Side-chain swaps in a minibinder against a CheW-like protein

The target was a CheW-like domain-containing protein from Enterobacteriaceae.

Target sequence: MTHKLNLSAVRITLGRQRFYIPATQVQRCSLVDYETDGIGRFSHWLGLPAEPEQDLHLHLIVPASGVQQGWYLWGKLENVILTQSDIYPLPDLLTQCCQLPALRALVWDESIVPLLSWAR

Starting binder sequence: MKELLDEFMKLVKKIFGDDLFAFYVVANIYETIKDILKKHPDYEDILEEFLEKMIEKLKEKEQ

In silico complex, binder last:
């Protein structure tokens, strides 16, 4: 038995912005050709500027439990394994009050990268 | 608390100064801590513990 715990996560790259989401919270990711009505952009949900669409692929990311029907994102998605020792959870009070929605932890991955949690 | 927040932001800028998004994320946390303490100073100990852990990690990265 290892003493290190690992987290399977999806890494989302939107230009210079990078995020992690626990893989168990993602039902699916799909490459799609165009956006449809009724589904918003991931960057808009986070309150960030829209990324340029140049040289990027359009994805639909769908949460595992049907709280939301998902979001579109122009960027890159990768399955990764994070080491638990690189994940620093925020106290619950900070997660409740922070302007970045769903921010749950910080991850040391060459820089400080937010870990988001849809399941609270 | 003010000294911990200032040290935290100083270290983030020193280590990650060209990573604007990392700075944006940390600045949101910084401002959130300040806002919480204006209304709820009783949470100071919990927030100081968090900051001390973050500062310790940042100092390890300087090496």
């Amino acid at each position: 038995m290892t003493h290190k715990l690992n987290l399977s996560a999806v890494r989302i790259t939107l230009g210079r912005q990078r995020f992690y989401i626990p893989a168990t919270q993602v039902q699916r990711c799909s490459l799609v050709d165009y956006e449809t009505d009724g589904i918003g952009r991931f960057s808009h949900w986070l309150g960030l500027p829209a990324e340029p669409e140049q040289d990027l692929h359009l994805h639909l990311i769908v949460p595992a439990s049907g709280v939301q029907q998902g979001w579109y994102l122009w960027g890159k998605l990768e399955n990764v394994i994070l080491t638990q020792s690189d994940i620093y959870p925020l106290p619950d009070l900070l997660t409740q009050c922070c302007q970045l929605p769903a921010l749950r932890a910080l991850v040391w991955d060459e820089s400080i990268v937010p870990l988001l949690s849809w399941a609270r | 608390m003010k000294e911990l927040l200032d040290e935290f932001m100083k270290l983030v800028k020193k280590i990650f100064g060209d990573d604007l998004f990392a700075f944006y994320v940390v600045a949101n946390i910084y401002e959130t801590i300040k806002d919480i303490l204006k209304k709820h100073p009783d949470y100071e100990d919990i927030l100081e513990e968090f900051l001390e852990k973050m500062i310790e990690k940042l100092k390890e990265k300087e090496q």

All structures and outcomes here were computed rather than measured, with each effect drawn from a comparison of modelled interfaces.

1. The binder swaps E44Q and K57R sharply reduced predicted affinity for the target. On the binder's third helix, E44 had made no lasting contact, while K57 had hydrogen-bonded to target Y88 and rested against Y88 and W108. The candidate could not be placed reliably, and the old contacts did not explain why such conservative changes cost so much.

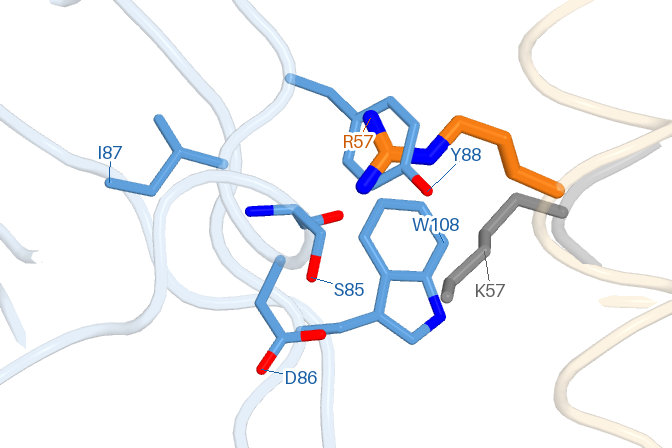
K57R overlaid on the earlier pose near target D86, Y88 and W108, with the old side chain gray, the new one orange and target residues blue. Throughout, dashed lines are the polar contacts of just the one model drawn; the description keeps to bonds found in a majority of the models.

2. For modelled binding, Y24V with T32Y was very harmful. On the second helix, Y24 had touched target L48, and T32 had sat against target L94, C97 and C98. No dependable complex emerged. Valine may have fallen short of L48, or tyrosine may have been too bulky for threonine's place.

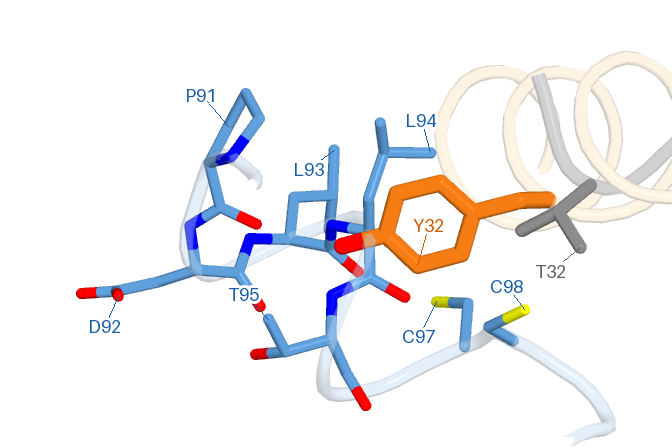
T32Y overlaid on the earlier pose near target L94, C97 and C98.

3. Taken together, I46Y and K57I appeared to disfavor binding strongly in the prediction. The third helix's I46 had leaned on target P91, and the new arrangement was uncertain. Isoleucine could not have kept K57's hydrogen bond to target Y88, though the larger ring at 46 may also have mattered.

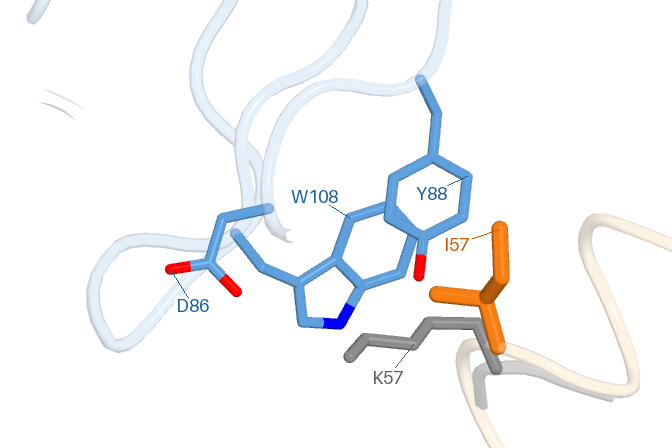
K57I overlaid on the earlier pose beside target D86, Y88 and W108.

4. The I29V and K57R swaps enhanced predicted affinity. Arginine kept lysine's contacts with target Y88 and W108, and added a salt bridge to D86 and a hydrogen bond to the S85 backbone. On the second helix, I29 had nestled against target L90, L103 and L106, whereas valine only grazed that region. Arginine's longer reach and extra donors seemed the likelier source of the gain, which cast suspicion on E44Q in candidate 1. This became the working design.

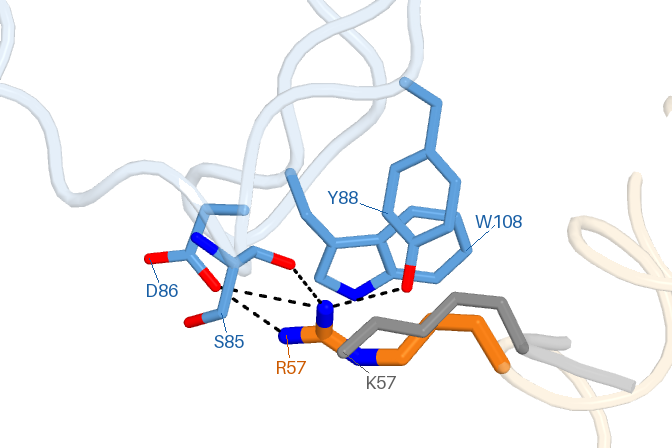
K57R with target S85, D86, Y88 and W108.

5. For binding to the target, N28A with R57L was predicted to be highly damaging, and the binder found no trustworthy position. On the second helix, N28 had touched target C98 and hydrogen-bonded to the Q99 backbone. Neither new side chain could make polar contacts, and leucine gave up arginine's links to target S85, D86 and Y88.

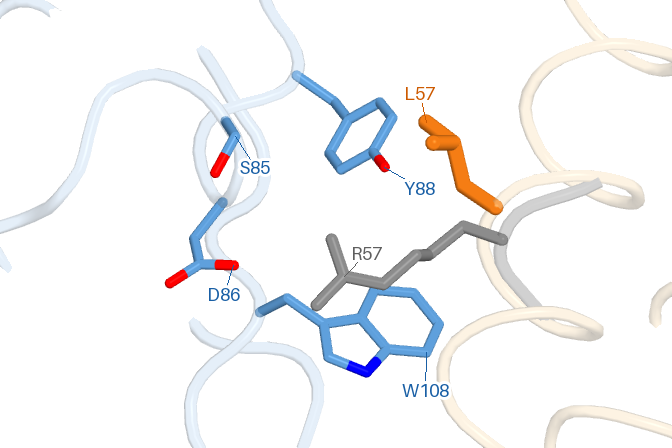
R57L overlaid on the earlier pose near target S85, D86, Y88 and W108.

6. As a pair, F16H and R57L appeared to weaken modelled binding severely. F16, in a binder loop, had lain against target W108, S111 and I112, a patch probably less suited to polar histidine. The placement was again unreliable, and the recurrence of R57L pointed to the lost arginine without isolating it.

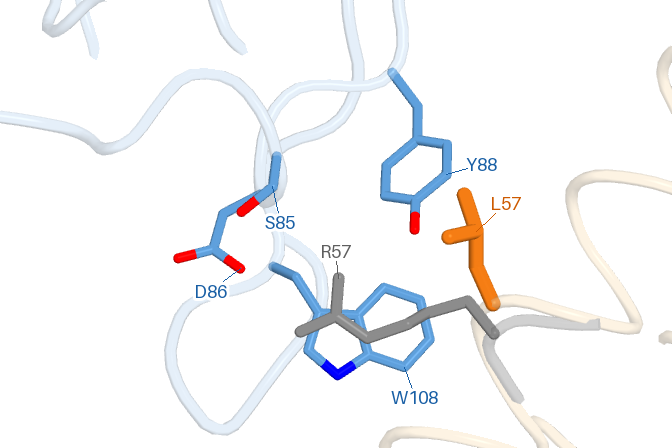
R57L superimposed on the earlier pose, with target S85, D86, Y88 and W108.

7. The F16Y and V29Y swaps greatly lowered predicted affinity and left the complex ill-defined. The first added a hydroxyl to the ring beside target W108 and I112. The second put a large ring where valine had brushed target L90, L94, C98 and L103. Crowding at either site was plausible.

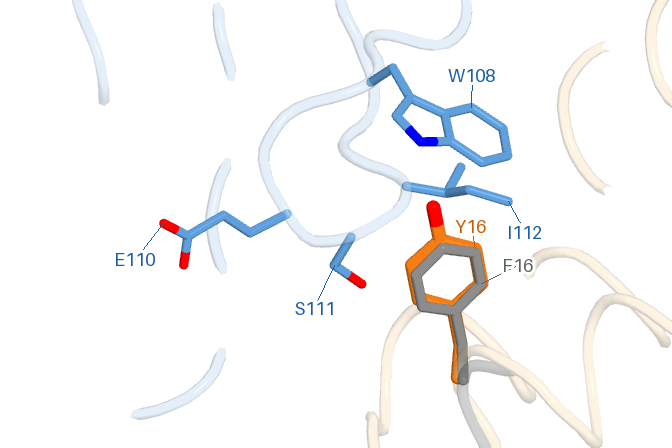
F16Y overlaid on the earlier pose beside target W108, E110, S111 and I112.

8. For computed binding, A22E with R57A was very costly, and no convincing arrangement was found. A22, on the second helix, had touched target I112, so glutamate probably brought a charge against a nonpolar side chain. Alanine at 57 meanwhile lacked both arginine's polar group and its reach toward target Y88 and W108.

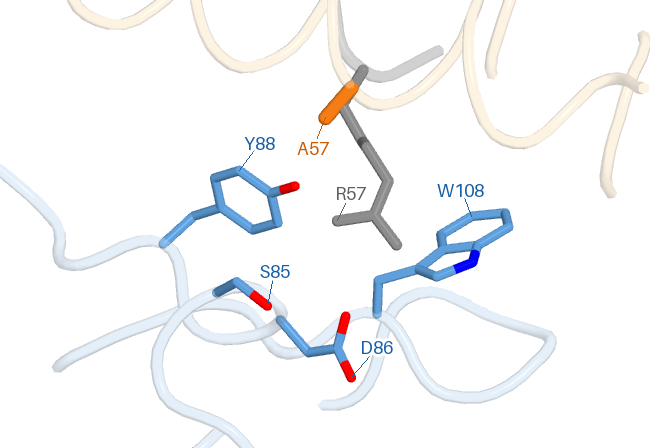
R57A with target S85, D86, Y88 and W108.

9. Taken together, I15V and L47F appeared to favor binding in the model. Position 15, on the first helix, stayed clear of the target. On the third helix, L47 had only skimmed target L94, but phenylalanine settled against it, while binder F50 lost its own L94 contact. The larger ring probably filled this hydrophobic spot better. Both swaps entered the working design.

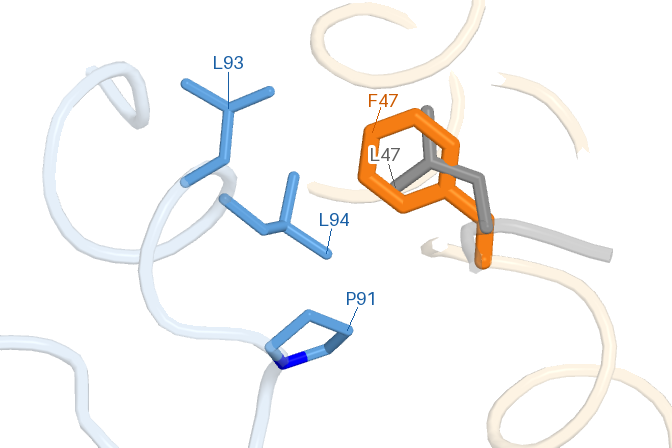
L47F beside target P91, L93 and L94.

10. The N28I and Y43E swaps were about neutral with respect to predicted affinity, and neither was kept. Isoleucine traded the hydrogen bond to the target's Q99 backbone for glancing contact with C98, Q99 and L100. In a binder loop, Y43 had rested on target L93, which glutamate hardly reached. Both old contacts looked dispensable, unless the changes offset each other.

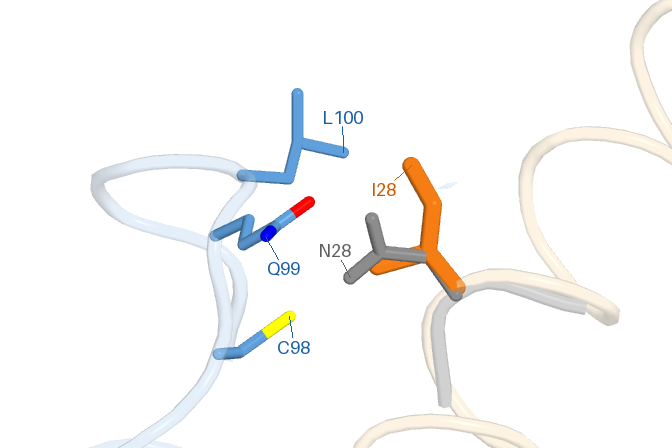
N28I near target C98, Q99 and L100.

11. For modelled binding, V25L with L58V was harmful. On the second helix, leucine extended valine's contact with target P114 to L103, L106, I112 and V113. On the third, V58 still met target W108, but binder R57 lost its bond to the target's S85 backbone. The extra bulk at 25 may have shifted the binder, or the shorter valine may have covered W108 less well.

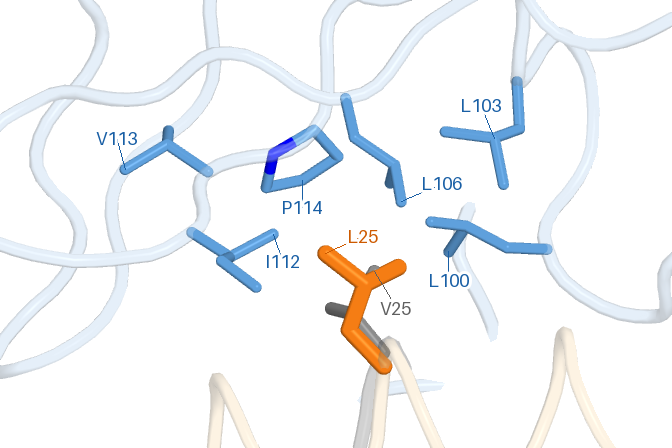
V25L among target L100, L103, L106, I112, V113 and P114.

12. In combination, F21H and V25I appeared to disfavor predicted binding heavily. F21, on the second helix, had contacted target Q17, F19, L48 and P114, and histidine retained only Q17. I25 touched P114 just as valine had. Losing the hydrophobic ring at 21 was therefore the more likely cause.

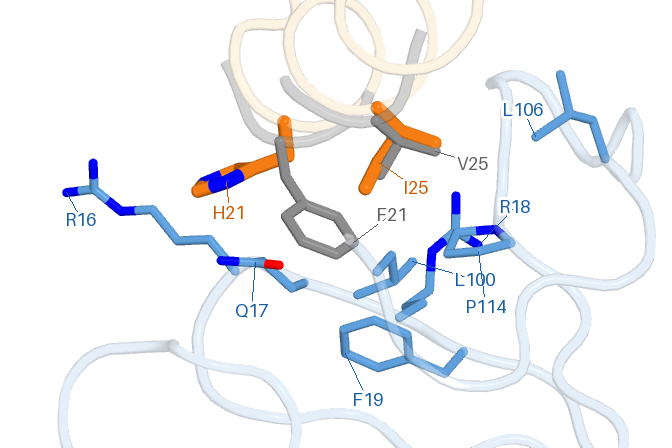
F21H and V25I near target Q17, F19 and P114.

13. The A22H and F47Y swaps cut predicted affinity steeply. Histidine still touched target I112, and tyrosine reached P91 as well as L94. Elsewhere, the second helix gained contact with target L100, but binder D19 lost its hydrogen bond to target S111 and binder F50 left target P89. Larger, more polar groups at these nonpolar sites may have unseated the binder.

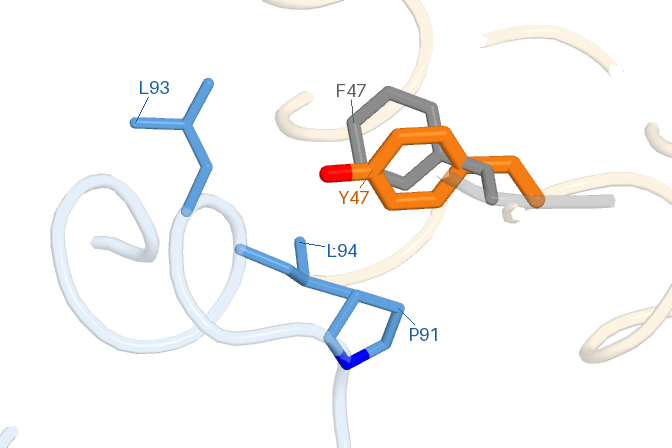
F47Y beside target P91, L93 and L94.

14. For binding to the target, V26E with F47S was predicted to be very harmful, with no reliable placement. V26, on the second helix, had met target I112, and F47 had covered target L94. A carboxylate and a small hydroxyl-bearing side chain were probably poor partners for those greasy surfaces.

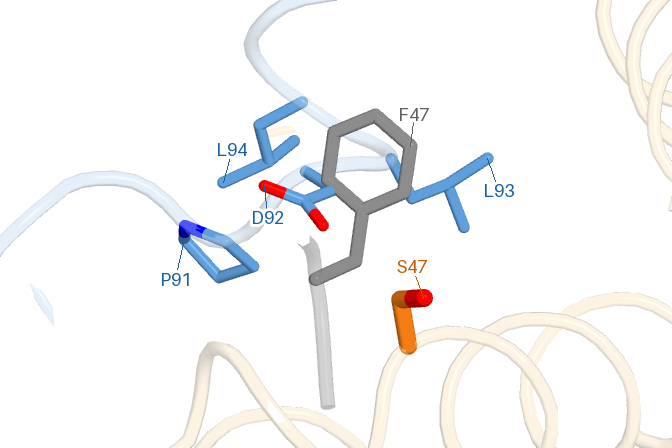
F47S near target P91, L93 and L94.

15. Taken together, F23Q and N28V appeared to favor computed binding. Position 23, on the second helix, made no persistent target contact either way. Valine gave up the hydrogen bond to the target's Q99 backbone and lightly touched C98, Q99 and L100. Binder F50 gained target L106 and binder M54 gained target I112, while binder V29 lost target L94. The binder may have seated itself better, but the local contacts did not explain the gain. This became the working design.

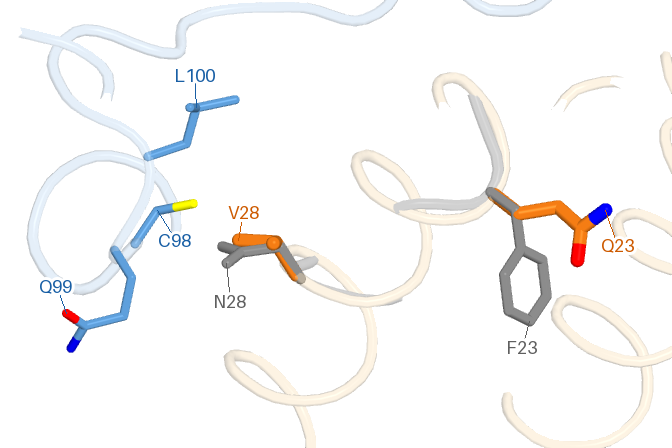
N28V and F23Q, with target C98, Q99 and L100.

16. The L5A and I36L swaps reduced predicted affinity. Position 5, on the first helix, lay outside the interface. On the second helix, L36 met target L93, L94 and C97 as isoleucine had, and binder H40 gained contact with L93. The contacts offered no clear reason, although trimming L5 might have loosened the binder's own fold.

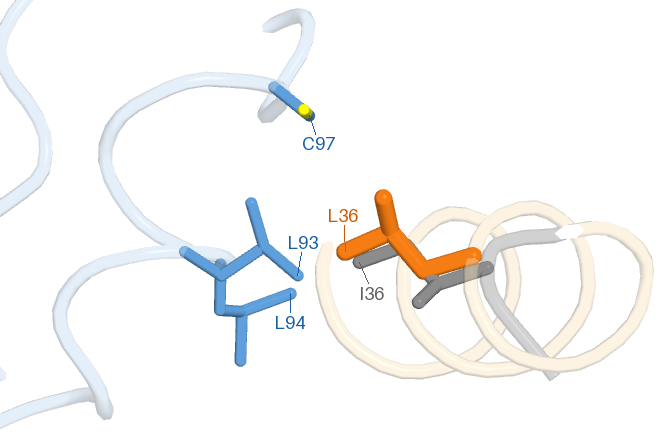
I36L against target L93, L94 and C97.

17. For modelled binding, E31D with T32A was essentially inconsequential and was not adopted. Position 31, on the second helix, stayed off the target. Alanine kept target C97 and C98 but lost L94, while binder V28 settled against target C98 and Q99, and binder V29 against target L90. Those gains may have made up for the smaller side chain.

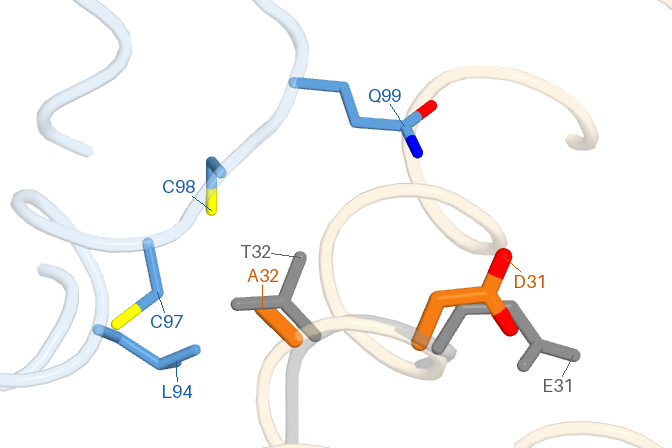
T32A and E31D, with target L94, C97, C98 and Q99.

18. As a pair, I33V and M54I appeared strongly unfavorable for predicted binding, leaving the binder's position in doubt. I33, on the second helix, had contacted target L94, and M54, on the third, had spanned target Y88 and I112. Both replacements were hydrophobic but shorter, so lost reach or isoleucine's stiffer branching may have spoiled the fit.

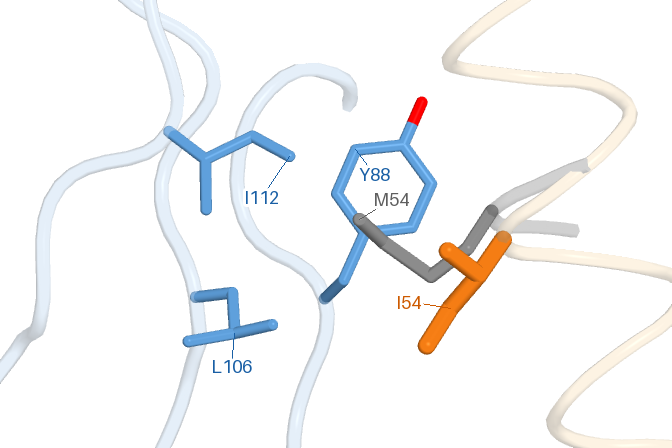
M54I overlaid on the earlier pose near target Y88, L106 and I112.

19. The T32A and D35R swaps left predicted affinity about the same, and the working design stood. Alanine again lost target L94 as binder V28 and V29 gained contacts. On the second helix, D35 had not engaged the target, whereas arginine hydrogen-bonded to its C97 backbone. Since T32A had also been tolerated in candidate 17, the new bond seemed to add little.

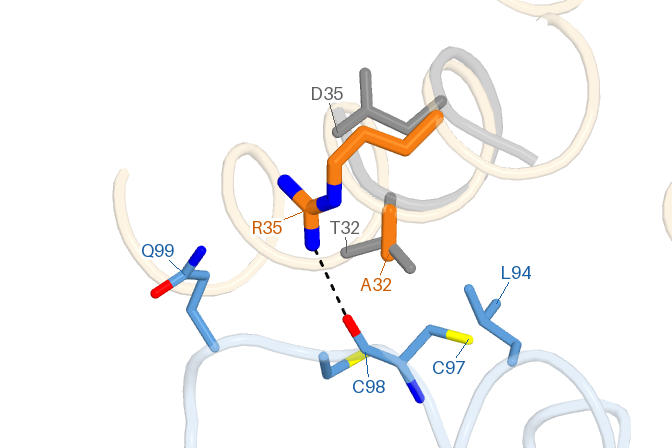
T32A and D35R, with target L94, C97, C98 and Q99.

The best design overall was candidate 15, which carried I15V, F23Q, N28V, I29V, L47F and K57R. It had a confidently modelled interface and was predicted to bind far better than the starting binder.

Final binder sequence: MKELLDEFMKLVKKVFGDDLFAQYVVAVVYETIKDILKKHPDYEDIFEEFLEKMIERLKEKEQ

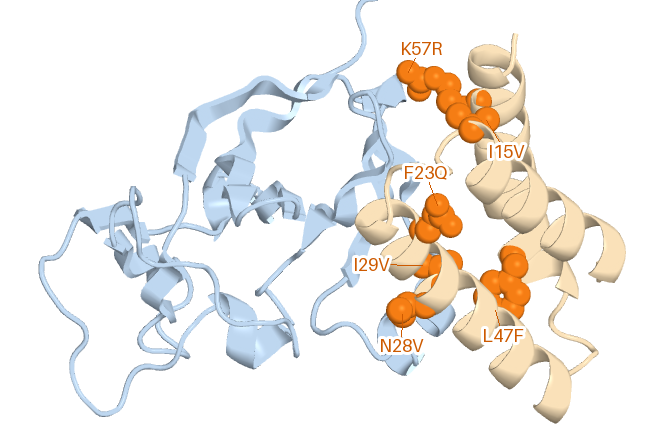
The final complex, with the target pale blue, the binder pale orange and the side chains that differ from the start as orange spheres.

Because swaps came in pairs, the preferences at single positions remained inferences. The predictions favored a mostly hydrophobic face built from the binder's second and third helices. Phenylalanine suited position 21 against target F19, L48 and P114, position 16 against W108 and I112, and position 47 against P91 and L94. Binder I33, I36, I46 and F50 covered the target's stretch from Y88 to C97, with flexible M54 between target Y88 and I112. The clearest polar preference was arginine at 57, which paired with target D86 and hydrogen-bonded to Y88 while lying against W108.

The predictions also favored compact side chains along the second helix: alanine at 22, valine at 25, 26, 28 and 29, and threonine or alanine at 32. Hydrogen bonds to the target's backbone at C97 and Q99 seemed optional. The changes to avoid were charged or polar groups facing target I112 and L94, large rings at binder positions 29 and 32, histidine at 21, and nonpolar replacements at 57.